# Designing a minibinder against the toxin RelE

The target was the addiction module toxin RelE from Alphaproteobacteria, in a sequence that may be a single domain of the protein. The binding site took in a strand near its N terminus, a loop with acidic and hydrophobic residues, and its C-terminal helix.

Target sequence: MKSASLITVVETAPYLADAVQLMDEAERIEVVNTIAADPQAGDVIPGTGGLRKVRIPLKGRGKRGGARLITFFHDADMPVFLIAVYAKNVQGDLDTRQRKAATALTTAIRAQFGR

Starting binder, 94 residues: MSSERVKELIERLEELLDRPDFDPDEALKVMKELLEEMKKAGYPRALRNMLKKFEFAVEEYRRTGDKEKPRGALKSVRMLFAFLKYEQEQKKEQ

Co-folded model of the target and the binder:
Amino acid sequence: MKSASLITVVETAPYLADAVQLMDEAERIEVVNTIAADPQAGDVIPGTGGLRKVRIPLKGRGKRGGARLITFFHDADMPVFLIAVYAKNVQGDLDTRQRKAATALTTAIRAQFGR
Amino acid sequence: MSSERVKELIERLEELLDRPDFDPDEALKVMKELLEEMKKAGYPRALRNMLKKFEFAVEEYRRTGDKEKPRGALKSVRMLFAFLKYEQEQKKEQ
Repeated sequence: MKSASLITVVETAPYLADAVQLMDEAERIEVVNTIAADPQAGDVIPGTGGLRKVRIPLKGRGKRGGARLITFFHDADMPVFLIAVYAKNVQGDLDTRQRKAATALTTAIRAQFGR
Repeated sequence: MSSERVKELIERLEELLDRPDFDPDEALKVMKELLEEMKKAGYPRALRNMLKKFEFAVEEYRRTGDKEKPRGALKSVRMLFAFLKYEQEQKKEQ
């Protein structure tokens, strides 16, 4: 009997709003599977309380294309949240507004379990 | 989703887990009811995954007597509930 070792992935509404513009359903499922298998993927974004930036491929974009996925992961007993996604060729990094909104969300989530 | 109903069911699960005579069948029944209520707020794939995690956690408890896994699964549910409450508050403020 195999335990359910994969982490639960939550596609937040802000993430989905952008994700449906960039990826078809199969691509979105692959993102979920990738993050569930490696929830600590990517690089921690300094000053955000634990957000990570993950590079992901986009169908039809080749080597120069792709997207950046913003995630929040705290520990293995909690879900990992998909916070944002954007195409690399449109945006190089989260802007100040996006960082502030993502930090506010993660702060609200952390407050419920005492950090 | 009724936040008060979800809160009641989480508290019931915590009470069940705190008992020395923890009843995994009753806990599973309460978890199913809890996740059905949360499903009204969306995220059906995440909620199905959480139910499967709890089912596996209960099976492990039956073999070992260790409540660590069921408690961890409830922690995941509490965090998702916090997120769902946050989303509801954002919608009310528009």

All structures and effects on binding here were computed predictions, not measurements.

Initially, binder helix 3 and the loop before it lay along the target strand at T8, V10 and E11, while helix 4 reached the target loop around D77 and the helix around I109. Each trial was built on the best design so far, called the parent, and compared with it. Substitutions were always in the binder.

## Around the target strand and acidic loop

Trial 1 made E87V in helix 4, and the predicted effect was negative. The glutamate had only grazed target A13, yet the valine variant could not be placed reliably on the target. So faint a contact does not explain the result, though valine's poorer fit to a helix may have mattered.

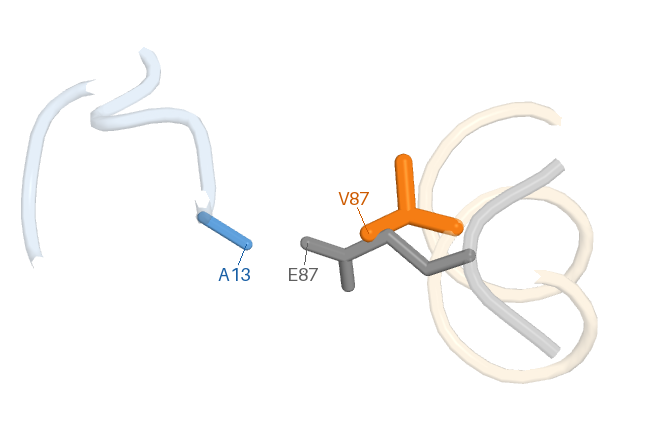
E87V beside target A13, with the old side chain in gray, the new one in orange and the target in blue. The close-ups each come from a single predicted structure, whose polar contacts are dashed; some don't hold up in repeat predictions, and the text doesn't count them.

In trial 2, K53G in helix 3 had a neutral predicted effect. The lysine had brushed target L6 and A76. Glycine kept a faint contact with L6, and binder Y86 picked up target A104. The lysine apparently contributed little in this arrangement, but removing it brought no gain and the parent stayed.

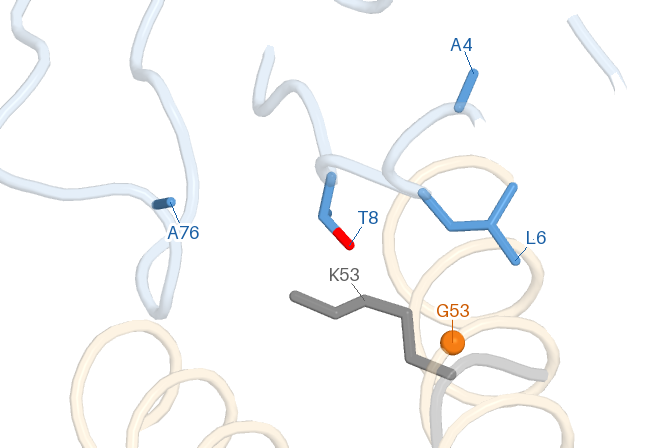
K53G with target A4, L6, T8 and A76.

Trial 3 introduced G72H in helix 4, also with a neutral predicted effect. Glycine had hardly reached target D77, whereas histidine rested against it and formed a hydrogen bond. Binder N49 and E87 gained hydrogen bonds to the target backbone, but losses included binder K75's salt bridge to target D75 and binder M50's contact with target T8. These changes may have cancelled out, and the histidine was not kept.

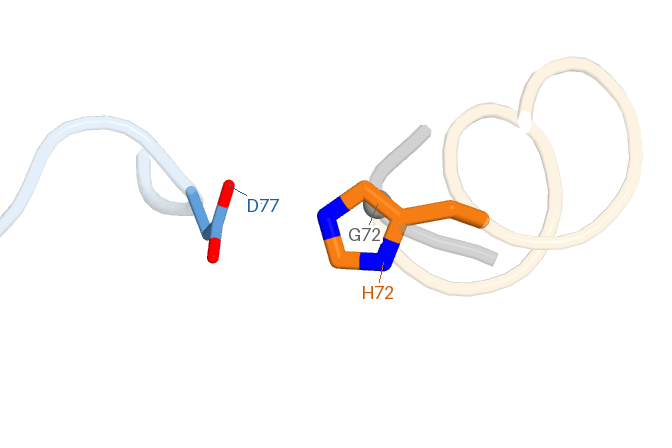
G72H next to target D77.

Trial 4 combined Y43F, K53I, F56L and M79S, and the predicted effect was negative. In the parent, M79 of helix 4 had nestled among target M78, P79, I109 and F113, and loop residue Y43 had leaned on target V10. Binder K53 and F56 had offered little or no contact. The variant had no dependable binding mode. Putting a small, polar serine in a hydrophobic patch was a plausible cause, but it was not tested alone.

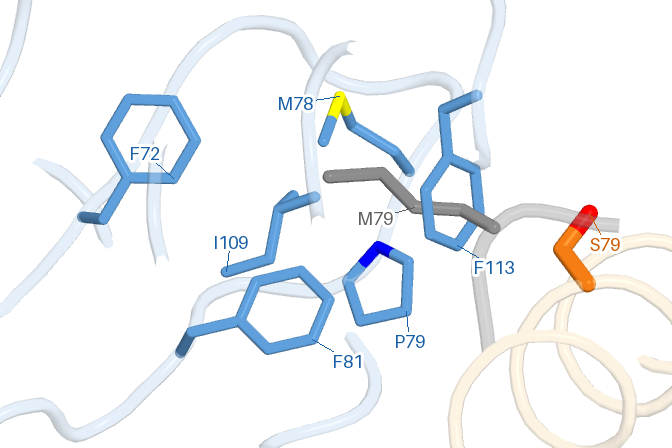
M79S among target F72, M78, P79, F81, I109 and F113.

For G72P in trial 5, the predicted effect was negative. The glycine had sat just within reach of target D77, and with proline the binder's placement became uncertain. Since the larger histidine had been tolerated, bulk was an unlikely explanation. Proline lacks a backbone amide hydrogen and may have distorted helix 4.

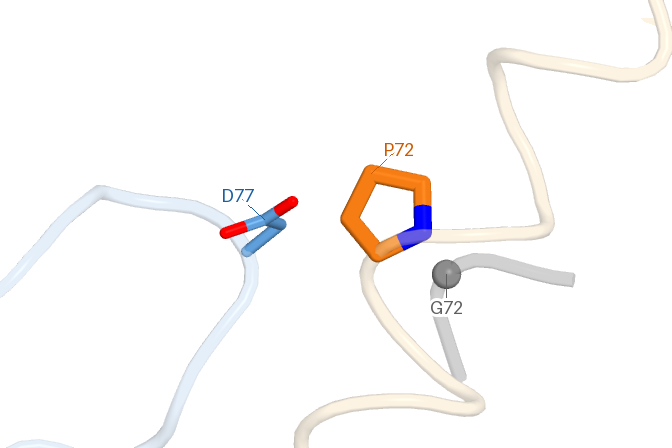
G72P next to target D77.

Trial 6 placed A46H in helix 3, with a negative predicted effect. Alanine had skimmed the target strand at T8, V9 and V10, and no convincing complex emerged with histidine. Where a helix passes this close to a strand, there may be room for a methyl group but not a ring.

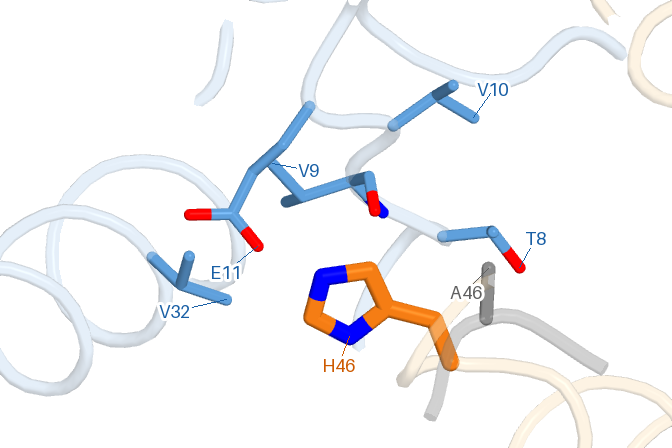
A46H with target T8, V9, V10, E11 and V32.

Y43R, E59S, K75M and L80Q came together in trial 7, and their predicted effect was negative. Binder Y43 and L80 had both covered target V10, binder K75 had formed a salt bridge with target D75, and binder E59 had made no lasting contact. The variant could not be positioned with confidence. Polar groups around the valine or the missing charge could have been responsible, but the trial did not separate them.

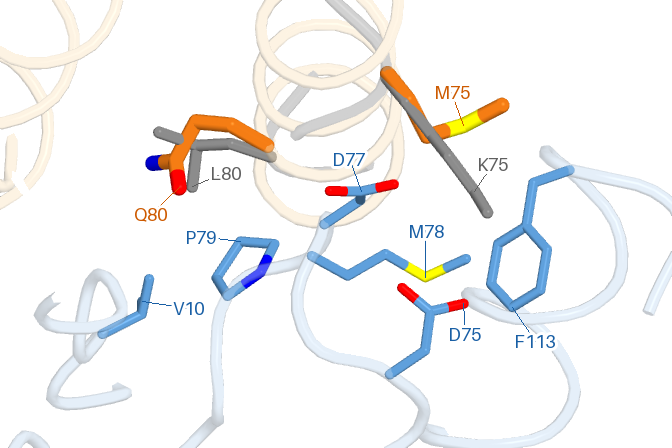
K75M and L80Q, overlaid on the parent's pose, with target V10, D75, D77, M78, P79 and F113.

Trial 8 made F83E in helix 4, and the predicted effect was negative. The phenyl ring had spanned target V10, T12, F81, L105 and I109, where the strands meet the C-terminal helix. With glutamate, no reliable interface was modelled. Burying a charge in this largely nonpolar patch was probably costly, as was losing the ring's broad surface.

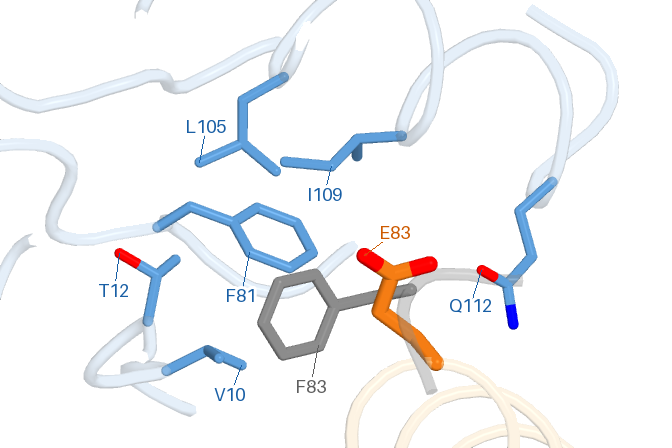
F83E among target V10, T12, F81, L105, I109 and Q112.

## Helix 3 and the target's N-terminal segment

Trial 9 introduced K52M, and the predicted effect was positive. Neither lysine nor methionine held a steady contact with the target, but the binder shifted. Its A46 settled on target V10, its K53 hydrogen-bonded to the backbone of target L6, and its F83 reached target Q112. Meanwhile, binder Y43 left V10, and the salt bridge to target D75 and a backbone hydrogen bond to target D77 disappeared. The benefit seemed indirect, and the contacts did not reveal why the binder moved. This variant became the parent.

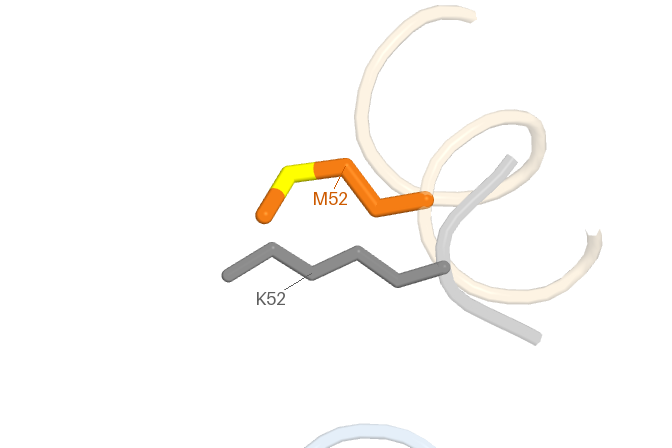
K52M, with no target residue near enough to be drawn.

In trial 10, A46G had a negative predicted effect. The alanine now lay against target V10, and without its methyl group the binder found no clear placement. Glycine removes that contact and also tends to loosen a helix. Together with A46H, this suggested that the position needed a side chain, but a small one.

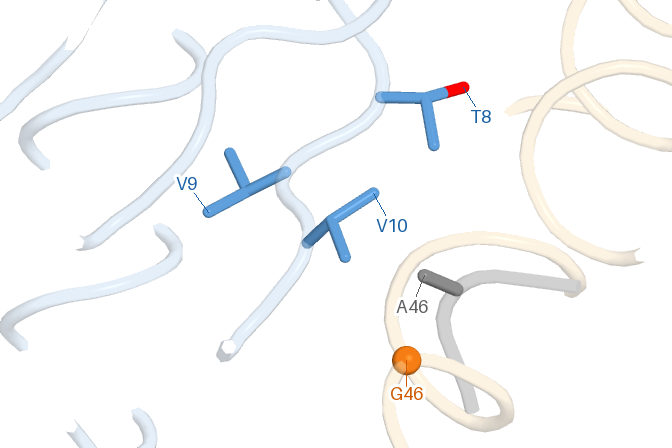
A46G beside target T8, V9 and V10.

Trial 11 combined A46L, K53G, A82V and E87A, with a strongly negative predicted effect. Besides the contact of A46 with target V10, the parent had used K53 against target A4 and the L6 backbone, and E87 in a hydrogen bond to the backbone of target A13. Its A82 had only brushed target Q112. No trustworthy complex remained. Crowding at position 46 and lost hydrogen bonds were both plausible causes. K53G had been neutral before the lysine gained these contacts, so that earlier result could not clear it here.

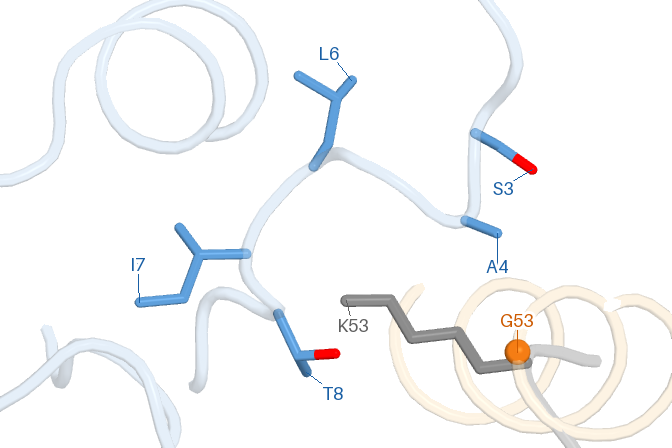
K53G, overlaid on the parent's pose, with target S3, A4, L6, I7 and T8.

For R45K, K53R, F56Y and Y86F in trial 12, the predicted effect was strongly negative. Binder K53 and F56 had both met target A4, with the lysine also bonding to the target backbone. Binder Y86 had rested on target A108, and binder R45 had lightly touched target E11, E25 and I29. Although each substitution was conservative, the variant's position was unresolved. Small changes in shape and hydrogen bonding may have added up, but none could be singled out.

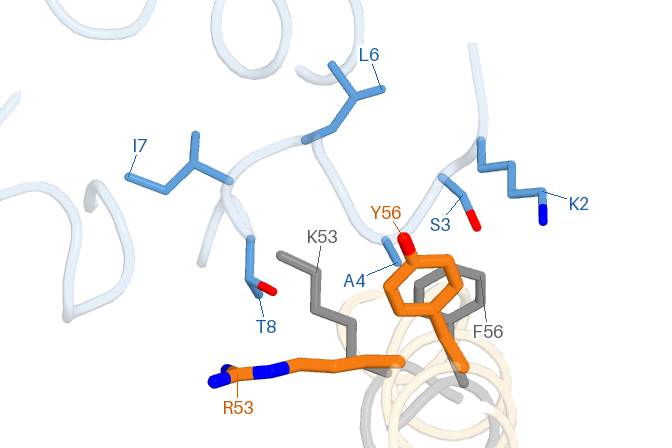
K53R and F56Y, overlaid on the parent's pose, with target K2, S3, A4, L6, I7 and T8.

Trial 13 made M50Q, and the predicted effect was negative. Methionine had fitted against target T8 and P79, linking the strand and the loop, whereas the glutamine variant lacked a well-defined interface. The two side chains are similar in length, so the likelier problem was a polar amide in a spot suited to nonpolar contact.

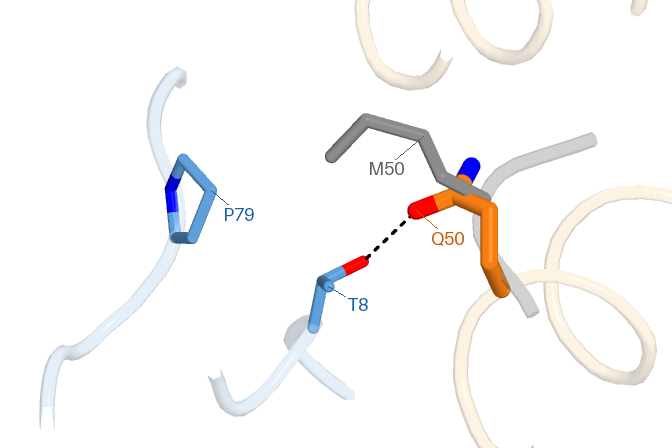
M50Q with target T8 and P79.

N49H in trial 14 had a strongly positive predicted effect. Asparagine had made no persistent contact. Histidine lay against target K2 and T8 and formed hydrogen bonds to T8 and the backbone of target S3. The binder shifted, bringing its Y43 onto target V10, T12 and the A13 backbone, while its A46, F83 and E87 gave up some contacts. A ring offering both a flat face and hydrogen-bonding nitrogens probably suited this polar stretch of the target. The variant, carrying K52M and N49H, became the parent.

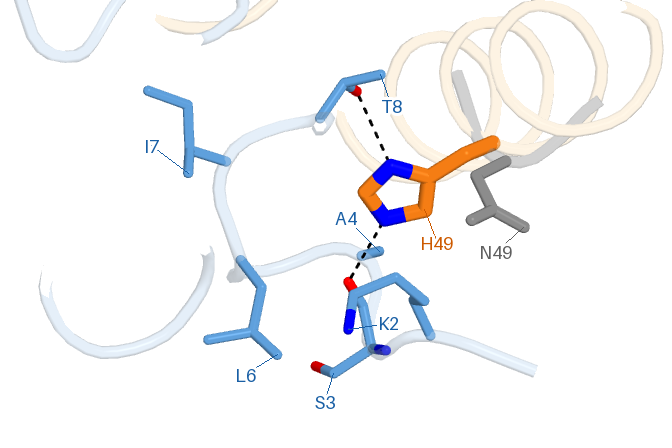
N49H with target K2, S3, A4, L6, I7 and T8.

## Helix 4 against the target loop and C-terminal helix

Trial 15 introduced S76L, and the predicted effect was strongly negative. Serine had sat against target M78, its backbone hydrogen-bonded to that of target D77. Leucine instead met target P79 and F113, and the binder moved. Its A46 and F56 gained contacts, but its Y43 lost target V10, T12 and A13, and its R45 approached the like charge of target R28. The larger side chain may have gained local hydrophobic contact at the expense of the overall fit.

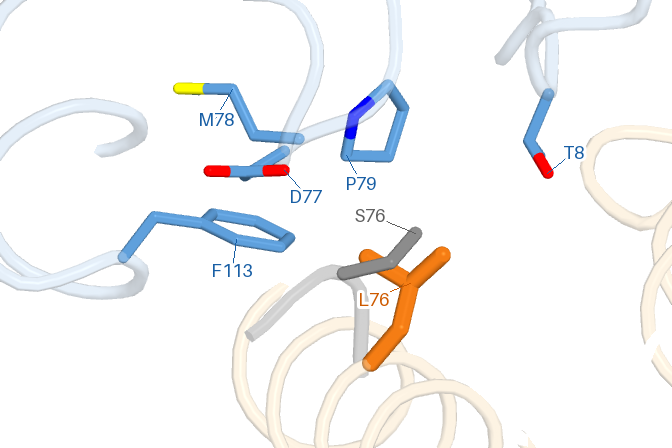
S76L with target T8, D77, M78, P79 and F113.

Trial 16 brought together S2D, F83Y, L84I and Y86A, with a positive predicted effect. The tyrosine at 83 kept target T12, F81 and L105, and traded I109 for A101 and A104. The alanine at 86 kept target A104 and traded L105 and A108 for T107. Binder positions 2, in the N-terminal loop, and 84 had no steady contact before or after. Elsewhere, binder R45, A46 and S76 gained target V32, V10 and P79 respectively, while binder Y43 released target T12 and A13 and the backbone pairing with target D77 was lost. A smaller residue at 86 may have let the tyrosine settle along the target helix, but no substitution was isolated. All four were kept.

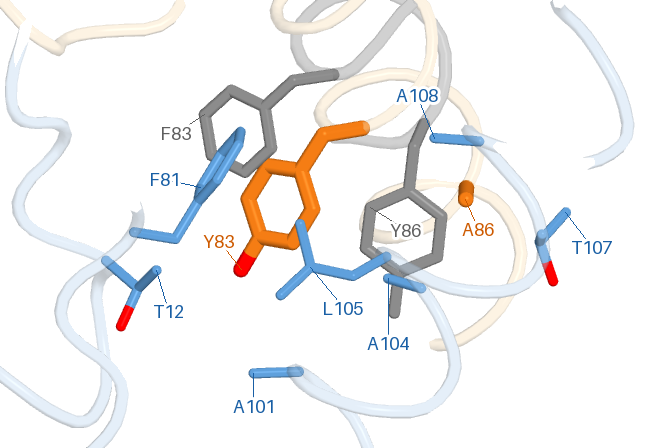
F83Y and Y86A with target T12, F81, A101, A104, L105, T107 and A108.

## The whole interface

The best design came from trial 16 and carried S2D, N49H, K52M, F83Y, L84I and Y86A. Relative to the start, the predicted effect on binding was strongly positive, and the interface was modelled with confidence.

Final sequence: MDSERVKELIERLEELLDRPDFDPDEALKVMKELLEEMKKAGYPRALRHMLMKFEFAVEEYRRTGDKEKPRGALKSVRMLFAYIKAEQEQKKEQ

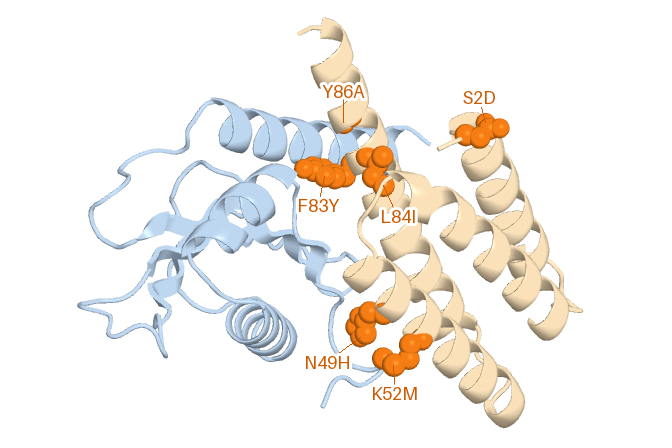
The final complex, with the target in pale blue, the binder in pale orange and the side chains that differ from the start as orange spheres.

Along helix 3, the predictions favored histidine at binder position 49, hydrogen-bonded to target S3 and T8, with a small alanine at 46 over target V10 and a nonpolar methionine at 50 against target T8 and P79. Methionine was preferred to lysine at 52 and ended up touching target S3. Binder K53 and F56 met target A4, and binder R45 paired with target E11, though their individual value was not established.

Along helix 4, they favored an aromatic ring at 83 in the patch around target F81 and L105, and a small serine at 76 beside the target loop. Hydrophobic side chains at 79 and 80, alanine at 86 and the loop tyrosine at 43 also fitted, but that evidence came only from combined substitutions.

The predictions argued against a charge at binder position 83, a polar amide at 50, added bulk at 46 or 76, glycine at 46, proline at 72 and valine at 87. Overall, they favored intact helices lying close to RelE, with nonpolar side chains over its hydrophobic center and hydrogen-bonding groups facing its N-terminal segment.